Sequence variants of a minibinder against a bacterial adenylate cyclase

The target was a bacterial adenylate cyclase.

Target sequence: MADTIIFGVDMSSDSGKNIDLSNPVQIADGIYWIGFHDKEAGLHCNPYLLIDGDEAVLFDPGSVPHFPVVLSMVCKLVSFDQITHIVVSHQDPDLCGAIPRFEELIYGVGGECDISAHTRASVLISHYGVRSKFYNVDMNGWKLTLKSGRTLEFIFTPYLHFPGAYMTYDSRSKILFSGDVFGAFSFDWNLFANEYYLEAMKAFHENYMPGKNFVNKAMEKLEKLDIKIIAPQHGSIINKDAPRYINALKNIECGDYLFENGD

Starting binder sequence: SNLDKVAASLKLFARMLREGADIQTVIDLLQIAIDLVENEKVKEKLKKLLEKVESGEIDSIEEDEVVKMVITHPENLDLLRKFGVKVNI

In silico complex, binder last:
């Protein structure tokens, strides 16, 4: 495995930060980054796994080409029947495309899961050929309660960048699974945010988000939360000074019409 | 169990191969299953299968056939049934 290349993903460790990227990386008690670095892609998904007792939540599980590398990470952490929830921040194929493959494995061992999504997304996600029932976050009180009583709070962030996009906040770990927001392009990627990440994050939002009013409304919601870690589905995990990154996105100039008119 | 993970992964591999899924993804999935296998003789059988898939010698395999390569003990009848392998009783 050390020298194996899977769809442009080097399975060998990236030790530039003394982090073994060939294995899951624990970011909090029971919570893991289970992704990959795709050196050839300028933008790639960061899947996450939350383990809570005998069940697990799989966040934004990735694309069809990256399914094997994400699967290898999942296999190191849990049995397939422990995955009872797949939570997707929106409908894009780079985070949803692998869902049917994970479903096959889960149901194949006698397990069962649901898919958390906004109704605006679930109508599109169905076209991937998923078999699980949807847990539509907007129809279920914007929360998911696990068997242990642990509650995940869903935070609606419409049009960032998808009309049905949302974030997931886990108050126990104080982790915000932020979807596209707080993301960055992956050209000079590190797992954890470094001194250059704030500017990389701003550049991504300037190019990818539709307008500052949507970003501002999202930041207003987040200012009310005690956030220790921001875990975006693109870019780097922000594991310190989360308020600095939230403040940096307030009033950010973004949107194609703005750039065409305000150059 | 680890054997469950291997069997489920191989069943998916066989389906993806028969369906004409992207061949590199199919190869990678089989390699993941191989890496999960602890039994050396089973691992050798799967590596030979991998060589045949990589070369194009085979472009399909039945799901129950590939599961039988891994689940070889008769006391595992329930596991064989779980993965759709017919057994003589």
């Amino acid at each position: 495995m050390a020298d194996t290349i899977i769809f442009g993903v080097d399975m060998s460790s990236d030790s530039g930060k003394n982090i073994d990227l060939s294995n899951p990386v624990q970011i909090a008690d029971g919570i893991y980054w289970i992704g990959f670095h795709d050196k050839e892609a300028g933008l790639h998904c960061n899947p996450y796994l939350l383990i809570d007792g005998d069940e697990a939540v799989l966040f934004d599980p990735g694309s069809v080409p990256h399914f094997p590398v994400v699967l290898s990470m999942v296999c190191k952490l849990v049995s397939f029947d422990q995955i009872t929830h797949i939570v997707v921040s929106h409908q894009d194929p780079d985070l949803c495309g692998a869902i049917p493959r994970f479903e096959e494995l889960i149901y194949g061992v006698g397990g069962e899961c649901d898919i958390s999504a906004h109704t605006r997304a679930s109508v599109l996600i169905s076209h991937y050929g998923v078999r699980s029932k949807f847990y539509n976050v907007d129809m279920n009180g914007w929360k998911l309660t696990l068997k242990s009583g642990r509650t995940l709070e869903f935070i609606f962030t419409p049009y960032l960048h998808f009309p049905g996009a949302y974030m997931t906040y886990d108050s126990r770990s104080k982790i915000l699974f932020s979807g596209d927001v707080f993301g960055a392009f992956s050209f000079d990627w590190n797992l954890f945010a470094n001194e250059y990440y704030l500017e990389a994050m701003k550049a991504f939002h300037e190019n990818y988000m539709p307008g500052k009013n949507f970003v501002n409304k999202a930041m207003e919601k987040l200012e009310k939360l005690d956030i220790k870690i921001i875990a975006p589905q693109h870019g780097s995990i922000i594991n310190k000074d989360a308020p600095r990154y939230i403040n940096a996105l307030k009033n950010i100039e973004c949107g194609d019409y703005l750039f065409e008119n305000g150059d | 169990s680890n054997l469950d993970k291997v069997a489920a992964s191989l069943k998916l591999f066989a389906r993806m191969l028969r369906e004409g899924a992207d061949i590199q993804t199919v190869i990678d999935l089989l390699q993941i299953a191989i890496d999960l296998v602890e039994n050396e003789k089973v691992k050798e059988k799967l590596k030979k299968l991998l060589e045949k898939v990589e070369s194009g010698e085979i472009d399909s395999i039945e799901e129950d056939e590939v599961v039988k390569m891994v689940i070889t003990h008769p006391e595992n009848l329930d596991l064989l049934r779980k993965f759709g392998v017919k057994v003589n009783i």

All structures and outcomes were computed rather than measured, so every effect on binding is a prediction.

1. The first trial swapped D28L and I32E together in binder helix 2, and the variant was predicted to bind far worse than the starting design. Binder D28 had rested on target I6 and P68, and binder I32 on target P68, L71 and S72. Afterwards the model could not place the binder with any certainty. Pushing a carboxylate against proline and leucine was a plausible cause, although the two swaps were not separated.

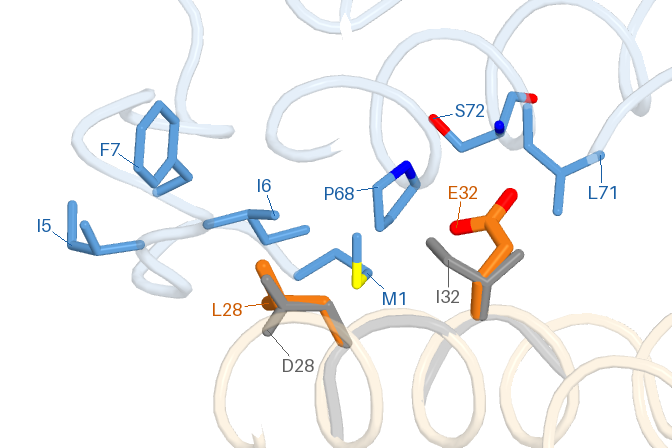
Binder swaps D28L and I32E, overlaid on the earlier pose near target I6, P68, L71 and S72, with old side chains in gray, new ones in orange and target residues in blue. Each close-up shows one of several predicted models, with close polar atoms joined by dashes; the discussion ignores those that don't recur across predictions.

2. With K5N and L12I in helix 1, the binder was much less likely to bind, by the model. Binder K5 had hydrogen-bonded to the backbone of target C75 and V78 while lying against C75 and F80. Binder L12 had sat among target F67, R101, E104 and L105. No reliable arrangement of the two chains emerged for the variant. Asparagine may have been too short to reach that backbone, and isoleucine may have fitted poorly where leucine had been.

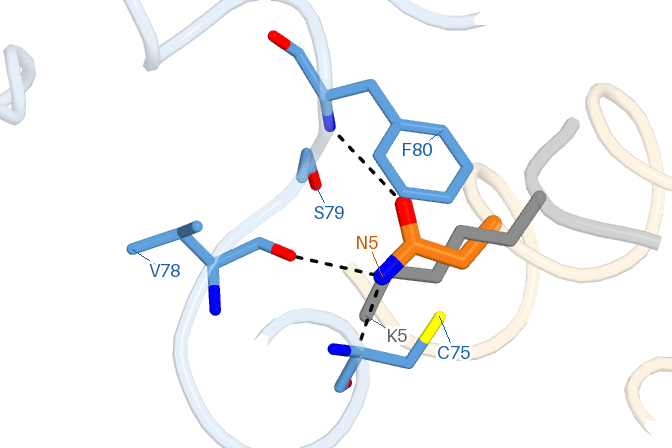
Binder swap K5N beside target C75, V78, S79 and F80.

3. Pairing L12I with K82M, in binder helix 5, was computed to be strongly unfavorable, and the binding geometry was again uncertain. Binder K82 had touched target V109 and hydrogen-bonded to its backbone, a bond that a methionine side chain cannot donate. Suspicion also fell on L12I, which moves the branch point nearer the main chain and was shared with the previous trial, but it was never tested alone.

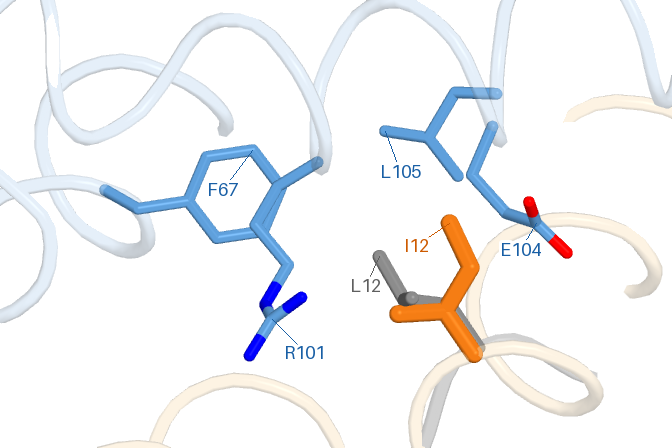
Binder swap L12I, superimposed on the earlier pose among target F67, R101, E104 and L105.

4. A8G and S9G, neighbors in binder helix 1, gave a variant predicted to bind far more weakly. Binder A8 had leaned on target F80, while binder S9 had only grazed target L71, F80 and L105. The model found no convincing way to dock the variant. Consecutive glycines remove side-chain surface and tend to destabilize a helix, and either effect could have mattered here.

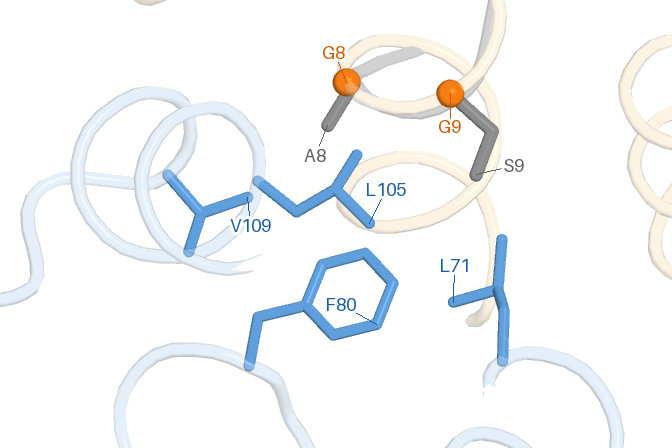
Binder swaps A8G and S9G, overlaid on the earlier pose near target L71, F80, L105 and V109.

5. The single swap F83N, in helix 5, made the binder far less likely to bind, by the model. Binder F83 had packed against target V109, and with asparagine there the complex was no longer well defined. The starting interface apparently depended on this ring, perhaps for the nonpolar cover it gave the valine.

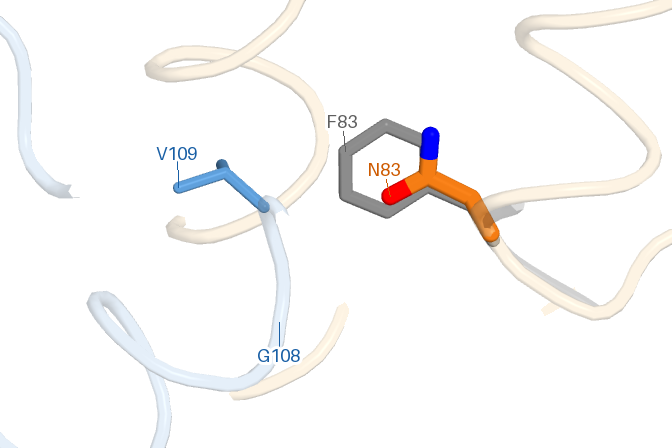
Binder swap F83N, placed on the earlier pose beside target G108 and V109.

6. When I32M was combined with F83R, the design was predicted to bind worse, so the starting sequence remained the best design so far. The swaps put a longer, more flexible chain opposite target P68, L71 and S72, and a charge opposite target V109. Either could have disturbed nonpolar packing, but the binder's placement was too doubtful for new contacts to be read.

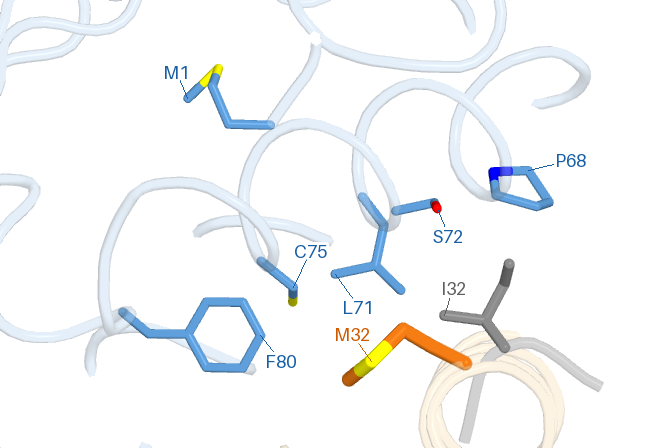
Binder swap I32M near target P68, L71, S72 and C75.

7. With S9I alone, in binder helix 1, the modelled interface improved greatly. The serine had scarcely reached target L71, F80 and L105, whereas isoleucine packed against L71 and F80. In helix 2, binder L29 also gained contact with target F67. The likely explanation was that a small polar residue had left a hydrophobic patch underfilled, and isoleucine supplied both the bulk and the chemistry to cover it. S9I was carried forward.

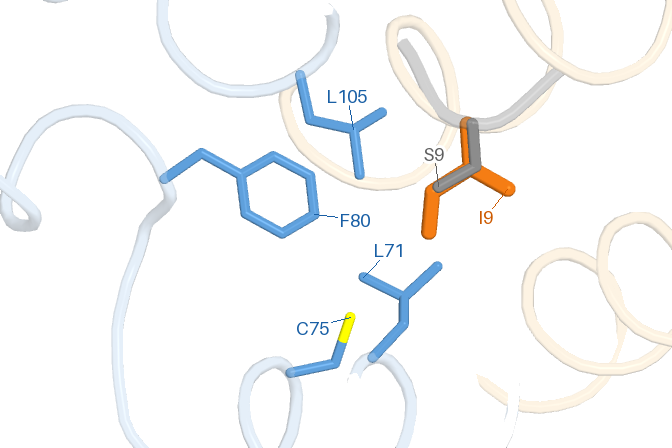
Binder swap S9I among target L71, C75, F80 and L105.

8. Adding D28I to the S9I design was computed to be unfavorable. Isoleucine lay on target P68, as the aspartate had, and binder K5 picked up target S79. However, binder L29 lost target F67, and binder I32 lost target P68. This suggested that the branched side chain changed how helix 2 sat, at the expense of its neighbors. The swap was dropped.

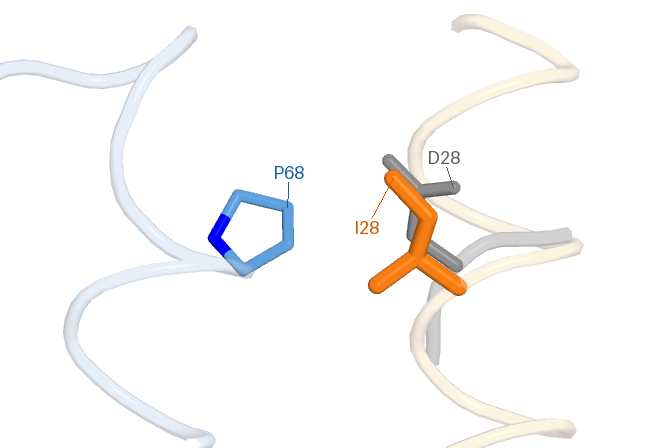
Binder swap D28I next to target P68.

9. A variant carrying M16K and F83N was predicted to bind more weakly than the best design so far. Binder M16 had lain along target R101. Lysine kept that contact but brought its own positive charge close to the arginine. Binder N83 only brushed target G108, where F83 had covered target V109. Binder L12 also lost its contact with target R101, although binder R15 no longer crowded that arginine with a like charge. The new repulsion and the lost packing could both have contributed, and neither swap was kept from this trial.

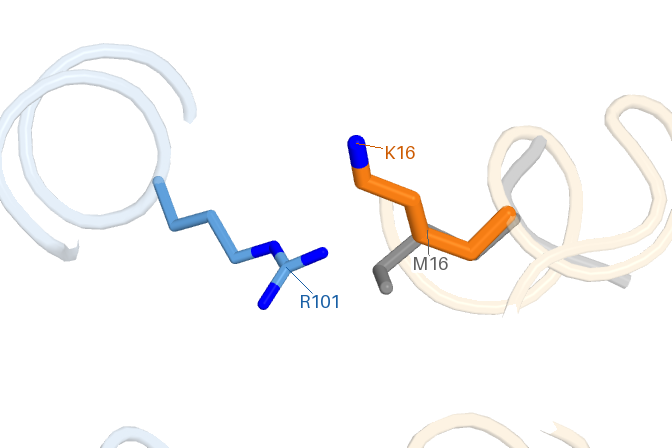
Binder swap M16K beside target R101.

10. On swapping A8L and K82L, the modelled interface deteriorated sharply. Binder L8 kept alanine's contact with target F80 and extended to G108 and V109. Binder L82, however, made no consistent contact, giving up the lysine's packing and backbone hydrogen bond at target V109, and binder F83 lost that valine too. The extra reach from helix 1 seemed not to make up for the loosening of helix 5, whichever swap caused it.

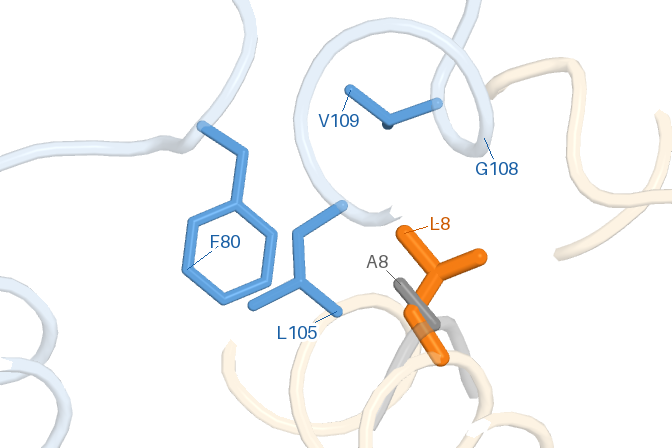
Binder swap A8L near target F80, L105, G108 and V109.

11. I32V and F83N were made together, and the result was predicted to bind more tightly than the S9I design. Binder V32, though smaller, kept the contacts with target P68, L71 and S72. Binder N83 hardly reached target V109, and binder K82 lost both its hydrogen bond and its packing there, but binder V85, in a loop, now settled against that valine. Binder E19 gained a salt bridge to target R101, and the like-charge approach of binder R15 to that arginine disappeared. The cost of F83N in trial 5 thus depended on context. With I9 and V32 present, the binder could perhaps afford a different arrangement around target V109. Both swaps were carried forward, with their separate contributions unresolved.

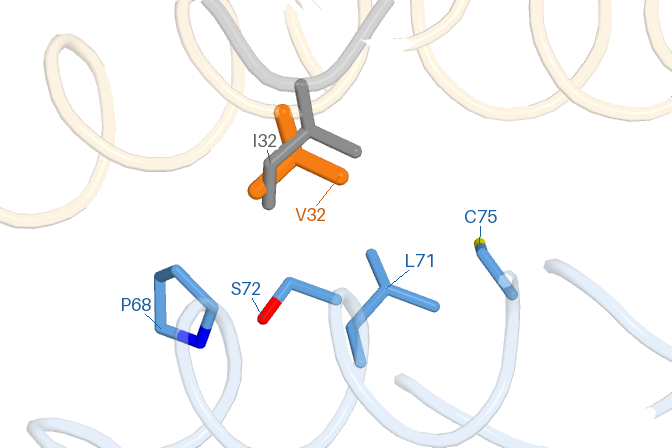
Binder swap I32V facing target P68, L71, S72 and C75.

12. T25K, in helix 2, left the binder far less likely to bind, by the model, than the best design so far. Threonine had rested on target P68, whereas lysine lay on target P65 instead. The salt bridge from binder E19 to target R101 was lost, as was the contact of binder V85 with target V109. Losses so far from the swap suggested that the long, charged chain had shifted the seating of the whole binder.

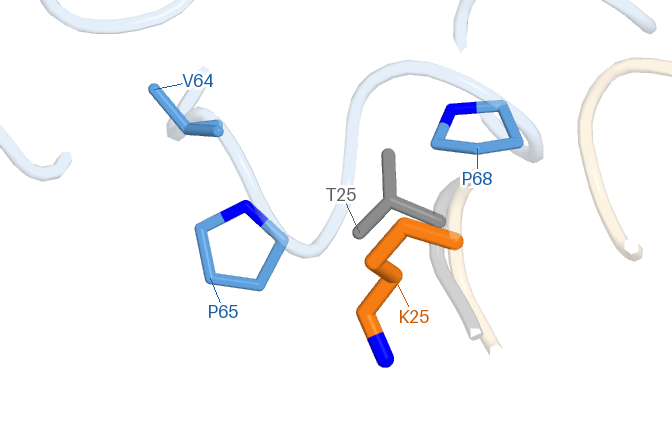
Binder swap T25K near target V64, P65 and P68.

13. With A8W and V85K, predicted binding was essentially unchanged. Binder W8 lay against target G108 and V109, where alanine had touched target F80, and binder K85 kept no stable contact in place of the one V85 had made with target V109. The tryptophan may have replaced the cover that the loop gave up, although offsetting effects could not be established from the pair. Neither swap was retained.

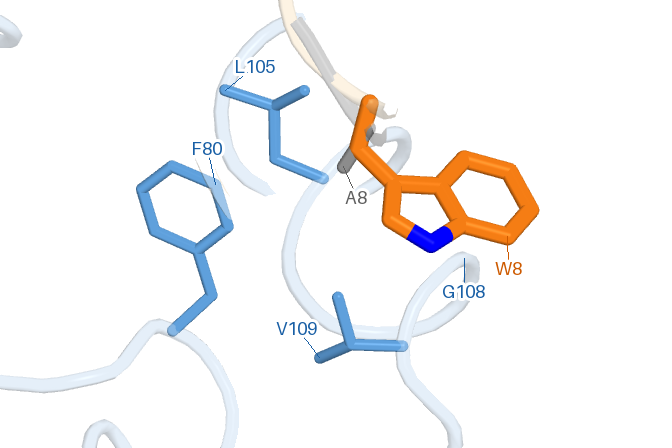
Binder swap A8W beside target F80, L105, G108 and V109.

14. The combination of D4V in helix 1 and L29T in helix 2 was computed to be favorable. Binder D4 had only skimmed target V109, while valine packed against it, exchanging a charge for a nonpolar surface beside a hydrophobic residue. Binder T29 made only glancing contact with target F67, P68 and L71, where leucine had packed against F67. The contacts made D4V the easier swap to rationalize and offered no clear benefit from L29T, but neither was isolated. Both entered the best design so far.

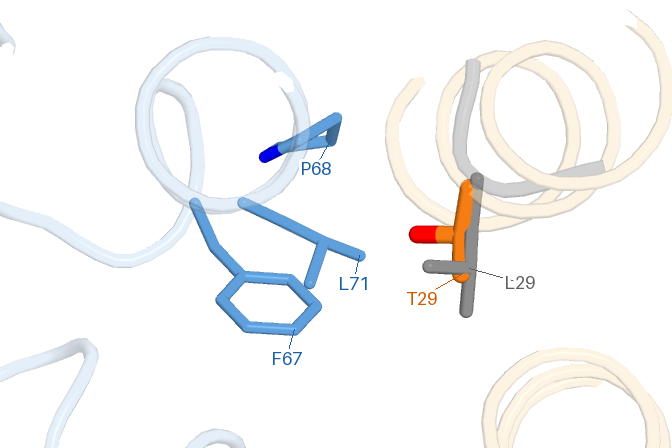
Binder swap L29T near target F67, P68 and L71.

15. Swapping L12F in helix 1 and A21V in the following loop gave a design predicted to bind worse. Binder F12 met target F67, R101, E104 and L105, just as leucine had, and binder residue 21 remained at the fringe of target R101. However, that arginine lost its packing with binder M16 and its salt bridge with binder E19. The larger ring may have displaced it, though a role for V21 could not be excluded. The swaps were not kept.

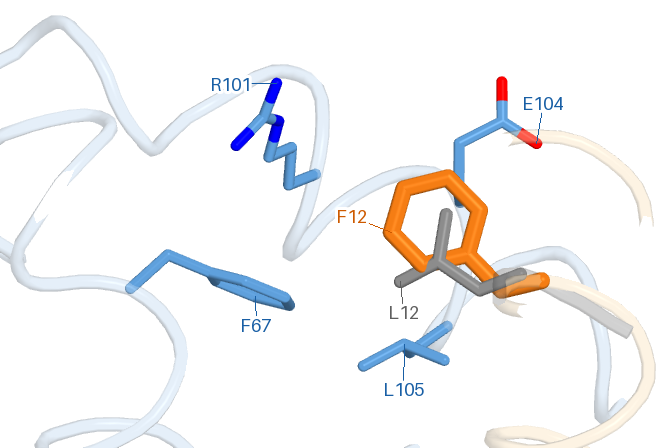
Binder swap L12F among target F67, R101, E104 and L105.

The best design overall came from trial 14. It carried D4V, S9I, L29T, I32V and F83N, had a confidently modelled interface, and was predicted to bind far better than the starting design.

Final binder sequence: SNLVKVAAILKLFARMLREGADIQTVIDTLQVAIDLVENEKVKEKLKKLLEKVESGEIDSIEEDEVVKMVITHPENLDLLRKNGVKVNI

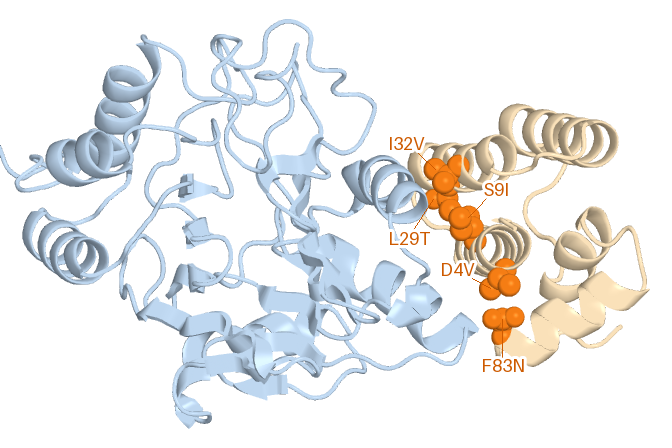
The whole final complex, with the target in pale blue, the binder in pale orange and the side chains that differ from the start as orange spheres.

Against this target, the predictions favored well-fitted nonpolar side chains on helices 1 and 2, bordered by polar contacts. The clearest preference was for isoleucine over serine at binder position 9, against target L71 and F80. Around it, the best design placed binder A8 on target F80, binder L12 among target F67, R101, E104 and L105, binder V32 on target P68, L71 and S72, and binder L36 on target C75. Target V109 had a nonpolar partner in each leading design, first binder F83 and eventually binder V4 and V85. At the edges, the favored arrangement had a long hydrogen-bond donor, binder K5, reaching the backbone of target C75 and V78, with salt bridges from binder R15 to target E104 and from binder E19 to target R101. Uncharged binder M16 lay along that arginine, and short polar binder T25 and D28 sat on target P68.

Single swaps argued against lysine at binder position 25, isoleucine at 28, and replacing F83 with asparagine in the otherwise unchanged starting design. Less certainly, because the swaps came in pairs, the predictions disfavored glycines in helix 1, a shorter residue at 5, isoleucine or phenylalanine at 12, a positive charge at 16, and a charged or longer chain at 32.